# Editing an antibody Fv against a Micromonosporaceae anti-sigma factor antagonist

The starting design is an antibody Fv that meets its target, an anti-sigma factor antagonist from Micromonosporaceae, with both chains. Every structure and outcome here is a computational prediction, not an assay result.

Target: MKGPPSAPTPSPFTPLTGSDTMQVSVAHRPPNTAVLTLRGSLDIDTAPALRANLRRLVERPAPHVVVDVAGLDFVDSMGIGVLVTGHSRAMEHNGWVRLAGPSSFLRRLLDTLGLGEHLELYPDVDAAIAGAGTGTAQA

Starting design: VH: EVQLVESGGGLVQPGGSLRLSCAASGFDLDHNFIHWVRQAPGKGLEWVASIYALNDKKYYADSVKGRFTISADTSKNTAYLQMNSLRAEDTAVYYCARLNIFPGLSGPGFAYWGQGTLVTVSS VL: DIQMTQSPSSLSASVGDRVTITCRASQSIDDELAWYQQKPGKAPKLLIYSDDKLESGVPSRFSGSRSGTDFTLTISSLQPEDFATYYCQQLDSPPFTFGQGTKVEIK

Here is the predicted structure of the unmutated complex.
């Protein structure tokens, strides 16, 4: 079941499968930033839905996308791959994808995968939008 | 350097069983998917199974579901493919493979492959 | 399951020719398509990921593109070492299906 269409906000959470494991919502923060809020698990099963949402956002001119990951209870390397690819696509269009609210576990996972210098991490959405410094994160 | 080494292939009769191993080095299995891909003689590539060792999530091709079991032992940094009720059409070279997700080097795609181990199912 | 239909199944070409191999997904896979090269007796080698991104160390004569669910691998000027079989694979969701392959023979 898809959530109802909303214009301009809010975008409803859309169940991914019959046993929902991740919900995604999109909100727009003027002047030009989209915020994707994730809850649940970002993994091989839920990656396609996030990929579709993120692709639409990052293929715009100069896309500014914040992915709020504070609500994630689990992420696997396929899920991380979606975020990395989204950032790469955003940079092709002179934009960025930034992560807000990563847990200590997610920070360690990114370091283990060698991605700690390639995705900007911020403590919360407001910091990510502002680009406060170089993506300082809270421990 | 990242390496994957398959072992355990051989000749087996239809209905028999065989266990393949995929020994990983150069990375920790914990945070990576390991995939099995097979190639029958003179044929194309067929994805068989995947596992994420950290949460033990497993995925199978319909052609092997119920007969094959993928598993991982993170203490040995090794993945396994237990193949039961083998059929002639399971005859193939079996590869294990891993994605590459490092920025600037590659994105999602099987960048690391073993050399393969041959399984022959023949009466 | 997402089916990947690859064409042609084989082709012969001369050194210097432009070669095009196509792959069609049975449903949307976004940009989650990889291309592989496989030489006899060897494991596949990743060439292209995310439909158009070149893997490190792959010559620039290889390129990928997408139009909807149709994907193309292009070799702009075929070299003798490009004799091989080429496969596409979707990586959007399991089962991670491959195309049936395209054998490229050099005259």
């Amino acid at each position: 079941m898809k959530g109802p269409p909303s214009a301009p906000t809010p975008s409803p959470f859309t169940p991914l499968t019959g046993s929902d494991t991740m919900q995604v919502s999109v909100a727009h923060r003027p002047p030009n930033t989209a915020v994707l809020t994730l809850r649940g698990s970002l993994d091989i099963d839920t990656a396609p839905a996030l990929r579709a949402n993120l692709r639409r956002l990052v293929e715009r001119p100069a896309p500014h996308v914040v992915v709020d990951v504070a609500g994630l209870d689990f992420v696997d390397s396929m899920g991380i791959g979606v975020l990395v690819t989204g950032h790469s696509r955003a940079m092709e269009h002179n934009g960025w994808v930034r992560l807000a609210g990563p847990s200590s576990f997610l920070r360690r996972l990114l370091d283990t995968l060698g991605l700690g210098e390639h995705l900007e991490l911020y403590p919360d959405v407001d910091a990510a939008i502002a680009g406060a410094g170089t993506g300082t994160a809270q421990a | 350097e990242v390496q994957l080494v398959e072992s355990g292939g051989g000749l087996v009769q239809p209905g028999g069983s065989l266990r393949l191993s995929c020994a990983a080095s150069g990375f920790d299995l914990d945070h990576n998917f390991i995939h099995w891909v097979r190639q029958a003689p003179g044929k194309g590539l067929e994805w068989v199974a995947s596992i994420y060792a950290l949460n033990d999530k497993k995925y199978y091709a319909d052609s092997v579901k119920g007969r094959f079991t993928i598993s991982a032992d993170t203490s040995k940094n090794t993945a396994y493919l237990q193949m039961n009720s083998l059929r002639a059409e399971d005859t193939a070279v079996y590869y294990c493979a891993r994605l590459n997700i490092f920025p600037g080097l590659s994105g999602p795609g099987f960048a690391y492959w073993g050399q393969g181990t041959l399984v022959t199912v023949s009466s | 399951d997402i089916q990947m239909t690859q064409s042609p199944s084989s082709l012969s070409a001369s050194v210097g020719d432009r070669v095009t191999i196509t792959c069609r997904a049975s449903q949307s896979i976004d940009d989650e398509l990889a291309w592989y090269q496989q030489k006899p007796g060897k494991a596949p080698k990743l060439l292209i990921y995310s439909d158009d991104k070149l893997e490190s160390g792959v010559p620039s004569r290889f390129s990928g593109s997408r139009s909807g669910t149709d994907f193309t691998l292009t070799i702009s000027s075929l070299q003798p070492e490009d004799f091989a079989t080429y496969y596409c694979q979707q990586l959007d969701s399991p089962p991670f299906t491959f195309g049936q392959g395209t054998k490229v023979e050099i005259k």

Numbering runs sequentially along each chain, and binder residues are labelled VH or VL. VH F33, Y52 and Y59 cover the target's loops around I44, D45, F74 and D76, while CDR-H3 reaches target V84, L113 and L115. Acidic VL residues face the target's helical arginines R51, R55 and R89. Each mutant is compared with the parent, the best design so far.

## VH F33H + VH S106V

This pair is expected to help. In CDR-H1, histidine keeps phenylalanine's packing against target I44, D76 and M78 and adds hydrogen bonds to D76 and S77, as a polar ring can. In CDR-H3, valine rests on target V84 and T85, where serine had no lasting contact. Either could explain the gain, and both enter the parent.

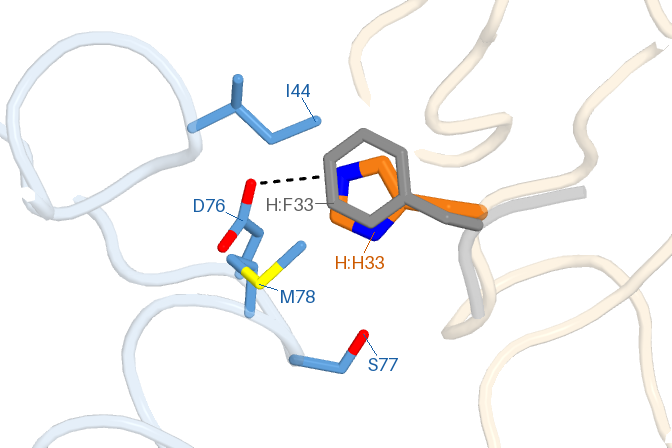
VH F33H beside target I44, D76, S77 and M78, with the old side chain gray, the new one orange and the target blue. These views use one predicted model apiece and draw its polar contacts as dashes; a bond that most other predictions lack is treated as absent in the text.

## VH H33M + VH G104S + VH V106M

Computed binding goes down sharply, and the complex can no longer be placed reliably. Methionine cannot reproduce the hydrogen bonds of VH H33, and it is longer than the valine at VH 106. VH G104, which only grazed the target, loses glycine's flexibility. Any of these could be responsible, and the parent stays.

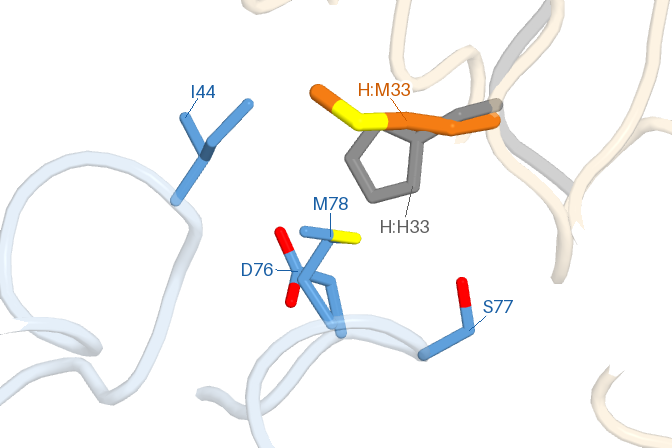
VH H33M with target I44, D76, S77 and M78.

## VH Y52R + VL L91P

These edits are expected to hurt badly, leaving no dependable binding geometry. The ring of VH Y52 lay against target F74 and D76, a fit that flexible arginine may not match. VL L91 only brushed target R51, but proline could distort CDR-L3. Neither is kept.

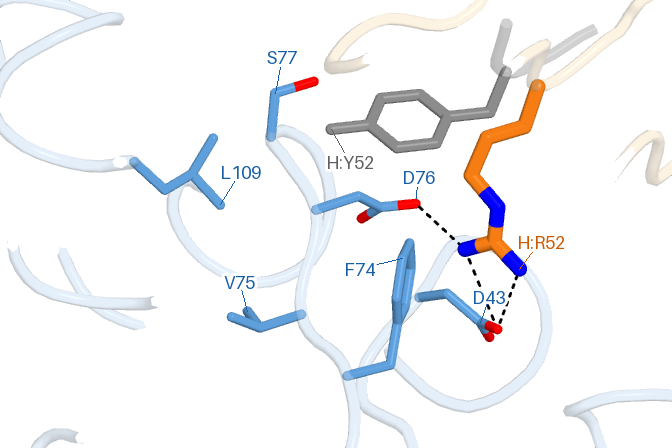
VH Y52R with target D43, F74, V75, D76, S77 and L109.

## VH H31F + VH K57N

Computed binding goes down, so the parent stands. Phenylalanine covers target L109 and T112 just as histidine did. VH K57, however, formed salt bridges with target D20, D43 and D45, whereas neutral asparagine hardly reaches D43. The VH Y59 hydrogen bond to target D45 and VL salt bridges to target R89 and E59 also disappear. Losing the lysine's charge is the likelier cause.

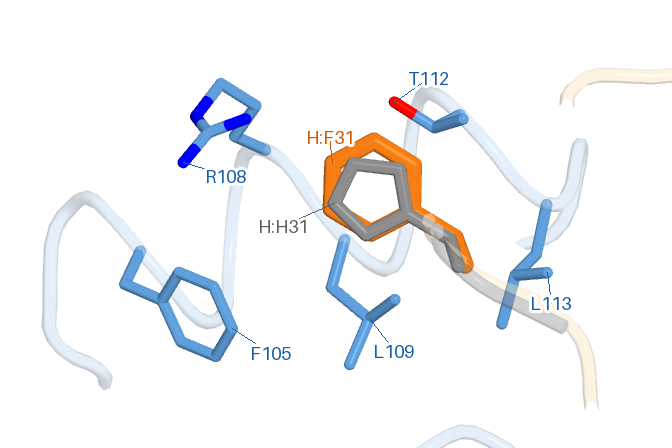
VH H31F with target F105, R108, L109, T112 and L113.

## VH N55F + VH K57N

This mutant is expected to hurt severely, and its placement becomes uncertain. It again removes the lysine from the target's acidic cluster, and puts a bulky ring where VH N55 touched target F74. The steeper fall hints that the ring adds a penalty of its own. Both edits are dropped.

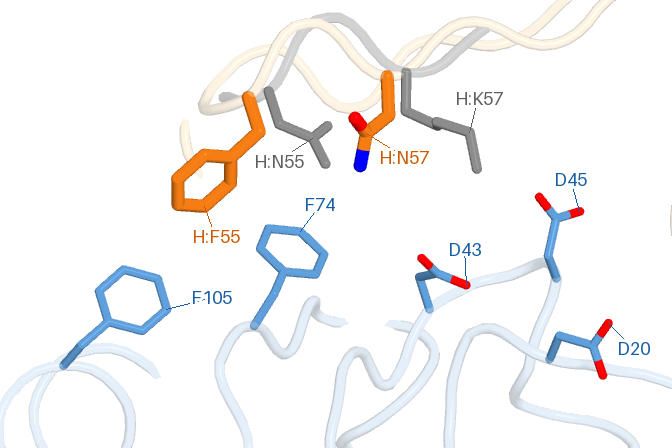
VH N55F + VH K57N with target D20, D43, D45, F74 and F105.

## VH L99D + VL E32V

Computed binding goes up. VH 99, in CDR-H3, trades packing on target M78 for a hydrogen bond to S77, and nearby VH I101 settles against S77 too. VL 32 still touches target R51 but gives up its salt bridge, and VL R66 loses one to target E59. Better contact around S77 may outweigh these losses, though neither edit is tested alone. Both are carried forward.

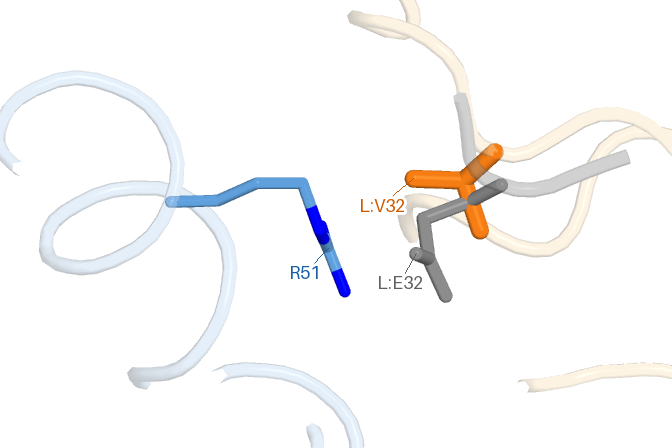
VL E32V with target R51.

## VH N32Y + VH L54Y + VH F102D

Together these are expected to help, and they join the parent. VH Y32 lies on target L113, where asparagine only skimmed S77. VH Y54 extends leucine's contact with target F74 to F13 and F105, a phenylalanine cluster well suited to another ring. VH D102 surrenders phenylalanine's packing on target S77, I80 and L113.

Elsewhere, VH H31 and Y52 gain hydrogen bonds to target S77 as VH H33 loses its own, and VH I101 reaches target L115. The tyrosines plausibly drive the gain, but the edits cannot be separated.

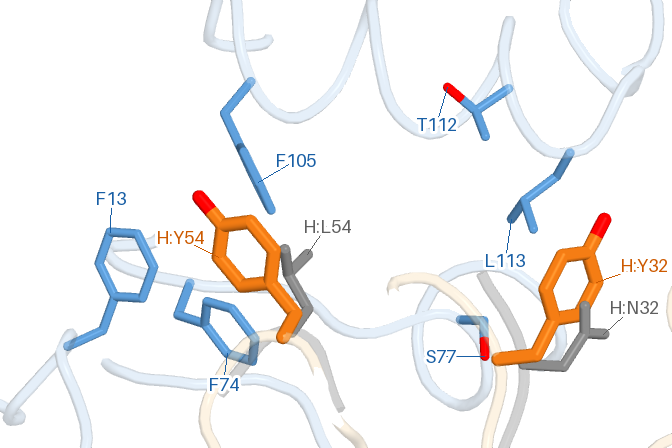
VH L54Y + VH N32Y with target F13, F74, S77, F105, T112 and L113, the old binder overlaid on the new pose.

## VH G104Y + VL D30E

Computed binding holds about level. Glutamate preserves the packing and salt bridge with target R55. The backbone hydrogen bond to target H118 passes from VH 104 to VH P103, the tyrosine makes little contact, and VH I101 leaves target L115. The parent is retained.

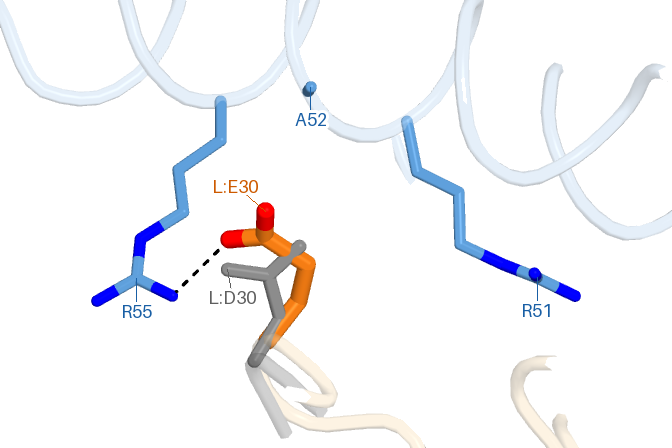
VL D30E with target R51, A52 and R55.

## VH Y59S + VL P94L

Little change is expected, and neither edit is kept. Serine gives up tyrosine's packing on target I44 and D45 and its hydrogen bond to D45. Leucine in CDR-L3 touches I44 as proline did. Either the tyrosine is dispensable or the leucine compensates.

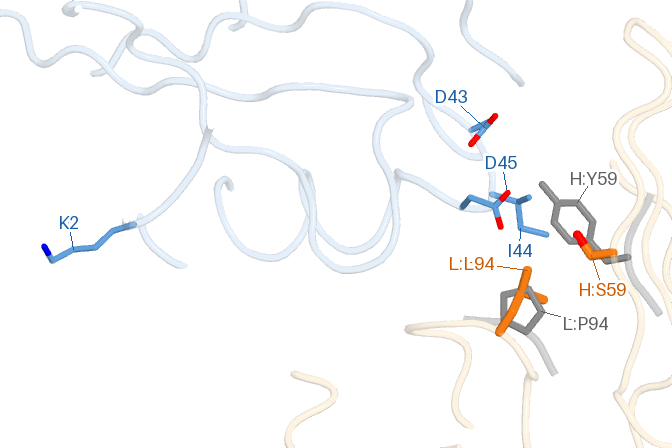
VH Y59S + VL P94L with target K2, D43, I44 and D45.

## VH Y59S + VH D102L

Here computed binding goes down, leaving the parent in place. Serine again loses most contact with target I44 and D45. Leucine at VH 102 gets no more purchase on target L115 than aspartate did, and VH I101 slips off L115. Since VH Y59S was tolerated beside VL P94L, the cost may come from VH D102L or from missing compensation.

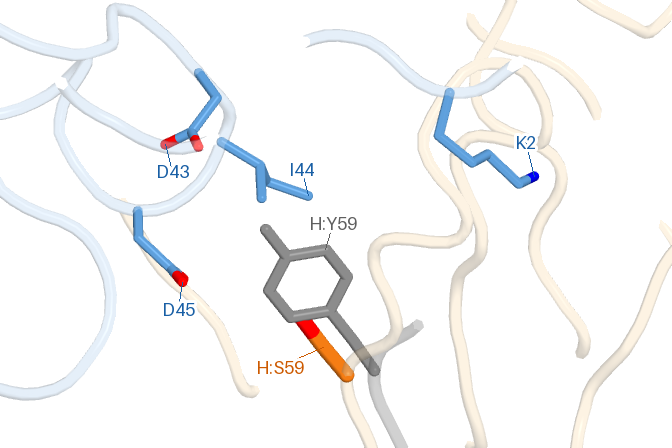
VH Y59S with target K2, D43, I44 and D45.

## VH Y59N + VL D30Y

This pair is expected to make little difference and is set aside. Asparagine keeps the hydrogen bond to target D45 but not the ring's packing. VL Y30 spreads over target R51, A52 and R55, while VL D31 takes over the R55 salt bridge. These exchanges may roughly cancel.

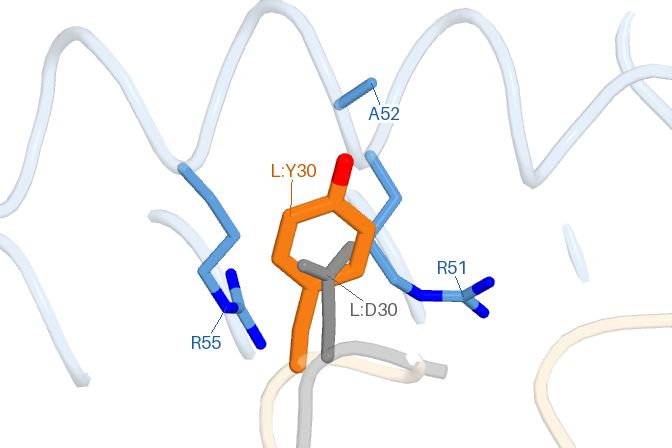
VL D30Y with target R51, A52 and R55.

## VH Y52N + VL F96V

Computed binding goes down steeply, and both edits are discarded. VH N52 scarcely reaches target F74 and D76 and lacks tyrosine's hydrogen bond to the S77 backbone. VL V96 falls short of target I44, which phenylalanine covered. VH H31 and Y59 lose contacts too, suggesting that removing two rings loosens the wider interface.

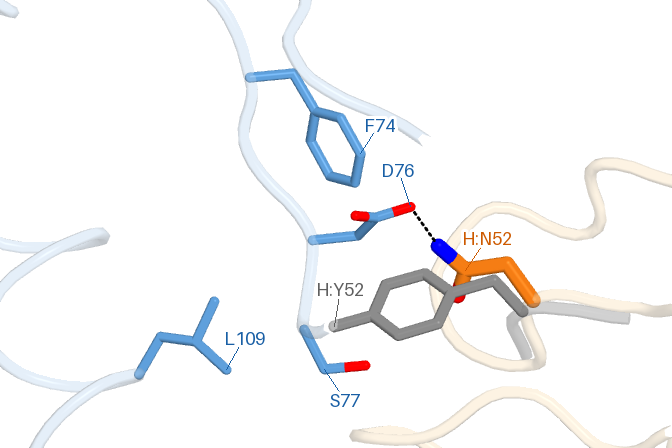
VH Y52N with target F74, D76, S77 and L109.

## VH Y52S + VH N55L

The mutant is expected to hurt greatly, so the parent stays. Serine holds none of the contacts of VH Y52, and VH H31 loses its hydrogen bond to target S77. Leucine keeps contact with target F74 and adds D43, and VH D99 picks up a hydrogen bond to S77, apparently too little to compensate. Large losses with arginine, asparagine and serine point to a need for the ring at VH 52, although each came with another edit.

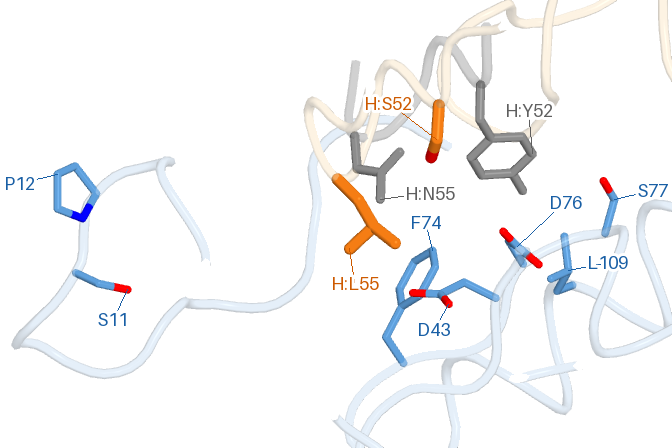
VH N55L + VH Y52S with target S11, P12, D43, F74, D76, S77 and L109.

## VH D56N + VH G104D

Computed binding is essentially unchanged, and neither edit is adopted. VH 56 stays clear of the target either way. As with tyrosine at VH 104, aspartate leaves VH P103 to bond with target H118, while VH I101 loses target L115. The bond's transfer may explain this tolerance.

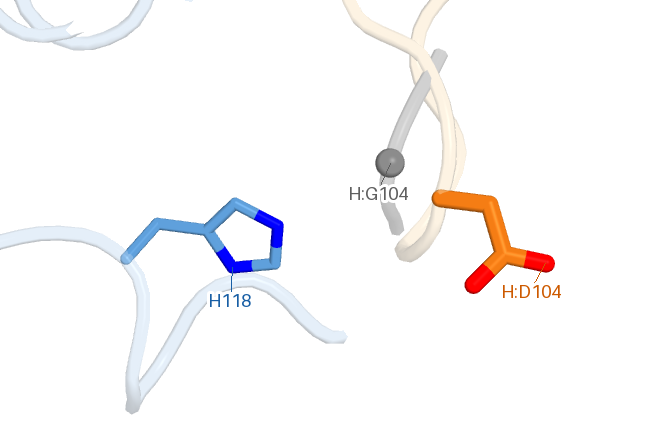
VH G104D with target H118.

## The resulting design

The best design carries VH N32Y + F33H + L54Y + L99D + F102D + S106V and VL E32V. Its computed binding is far above that of the start, and its interface is predicted with confidence.

Final design: VH: EVQLVESGGGLVQPGGSLRLSCAASGFDLDHYHIHWVRQAPGKGLEWVASIYAYNDKKYYADSVKGRFTISADTSKNTAYLQMNSLRAEDTAVYYCARDNIDPGLVGPGFAYWGQGTLVTVSS VL: DIQMTQSPSSLSASVGDRVTITCRASQSIDDVLAWYQQKPGKAPKLLIYSDDKLESGVPSRFSGSRSGTDFTLTISSLQPEDFATYYCQQLDSPPFTFGQGTKVEIK

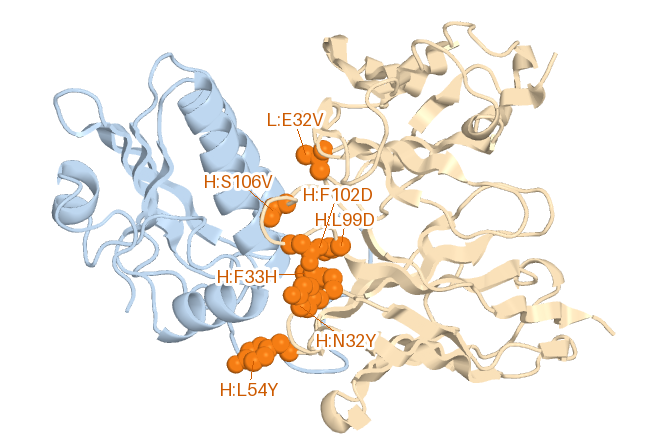
The final complex, with the target pale blue, the binder pale orange and side chains that differ from the start as orange spheres.

## What the predictions favor

The predictions favor rings with polar groups around target F74, D76 and S77: tyrosine at VH 52 above all, and histidine at VH 33. They also favor tyrosines at VH 54, against the phenylalanine cluster, and VH 32, against target L113. Branched nonpolar residues at VH 101 and 106 cover the surface around target L115, and VL F96 covers target I44.

Charge appears useful at VH K57, facing target D20, D43 and D45. VL D30, D31, D52 and D92 pair with the target's arginines, though the best design does without the acid at VL 32. VH 56, 59 and 104 and VL 30 and 94 each tolerate some substitution.

Avoid replacing VH Y52 or neutralizing VH K57. Be wary of hydrophobic residues at VH 55, methionine at VH 33 or 106, leucine at VH 102, proline at VL 91 and shrinking VL F96. All these edits came in combinations, so their individual predicted costs remain inferences.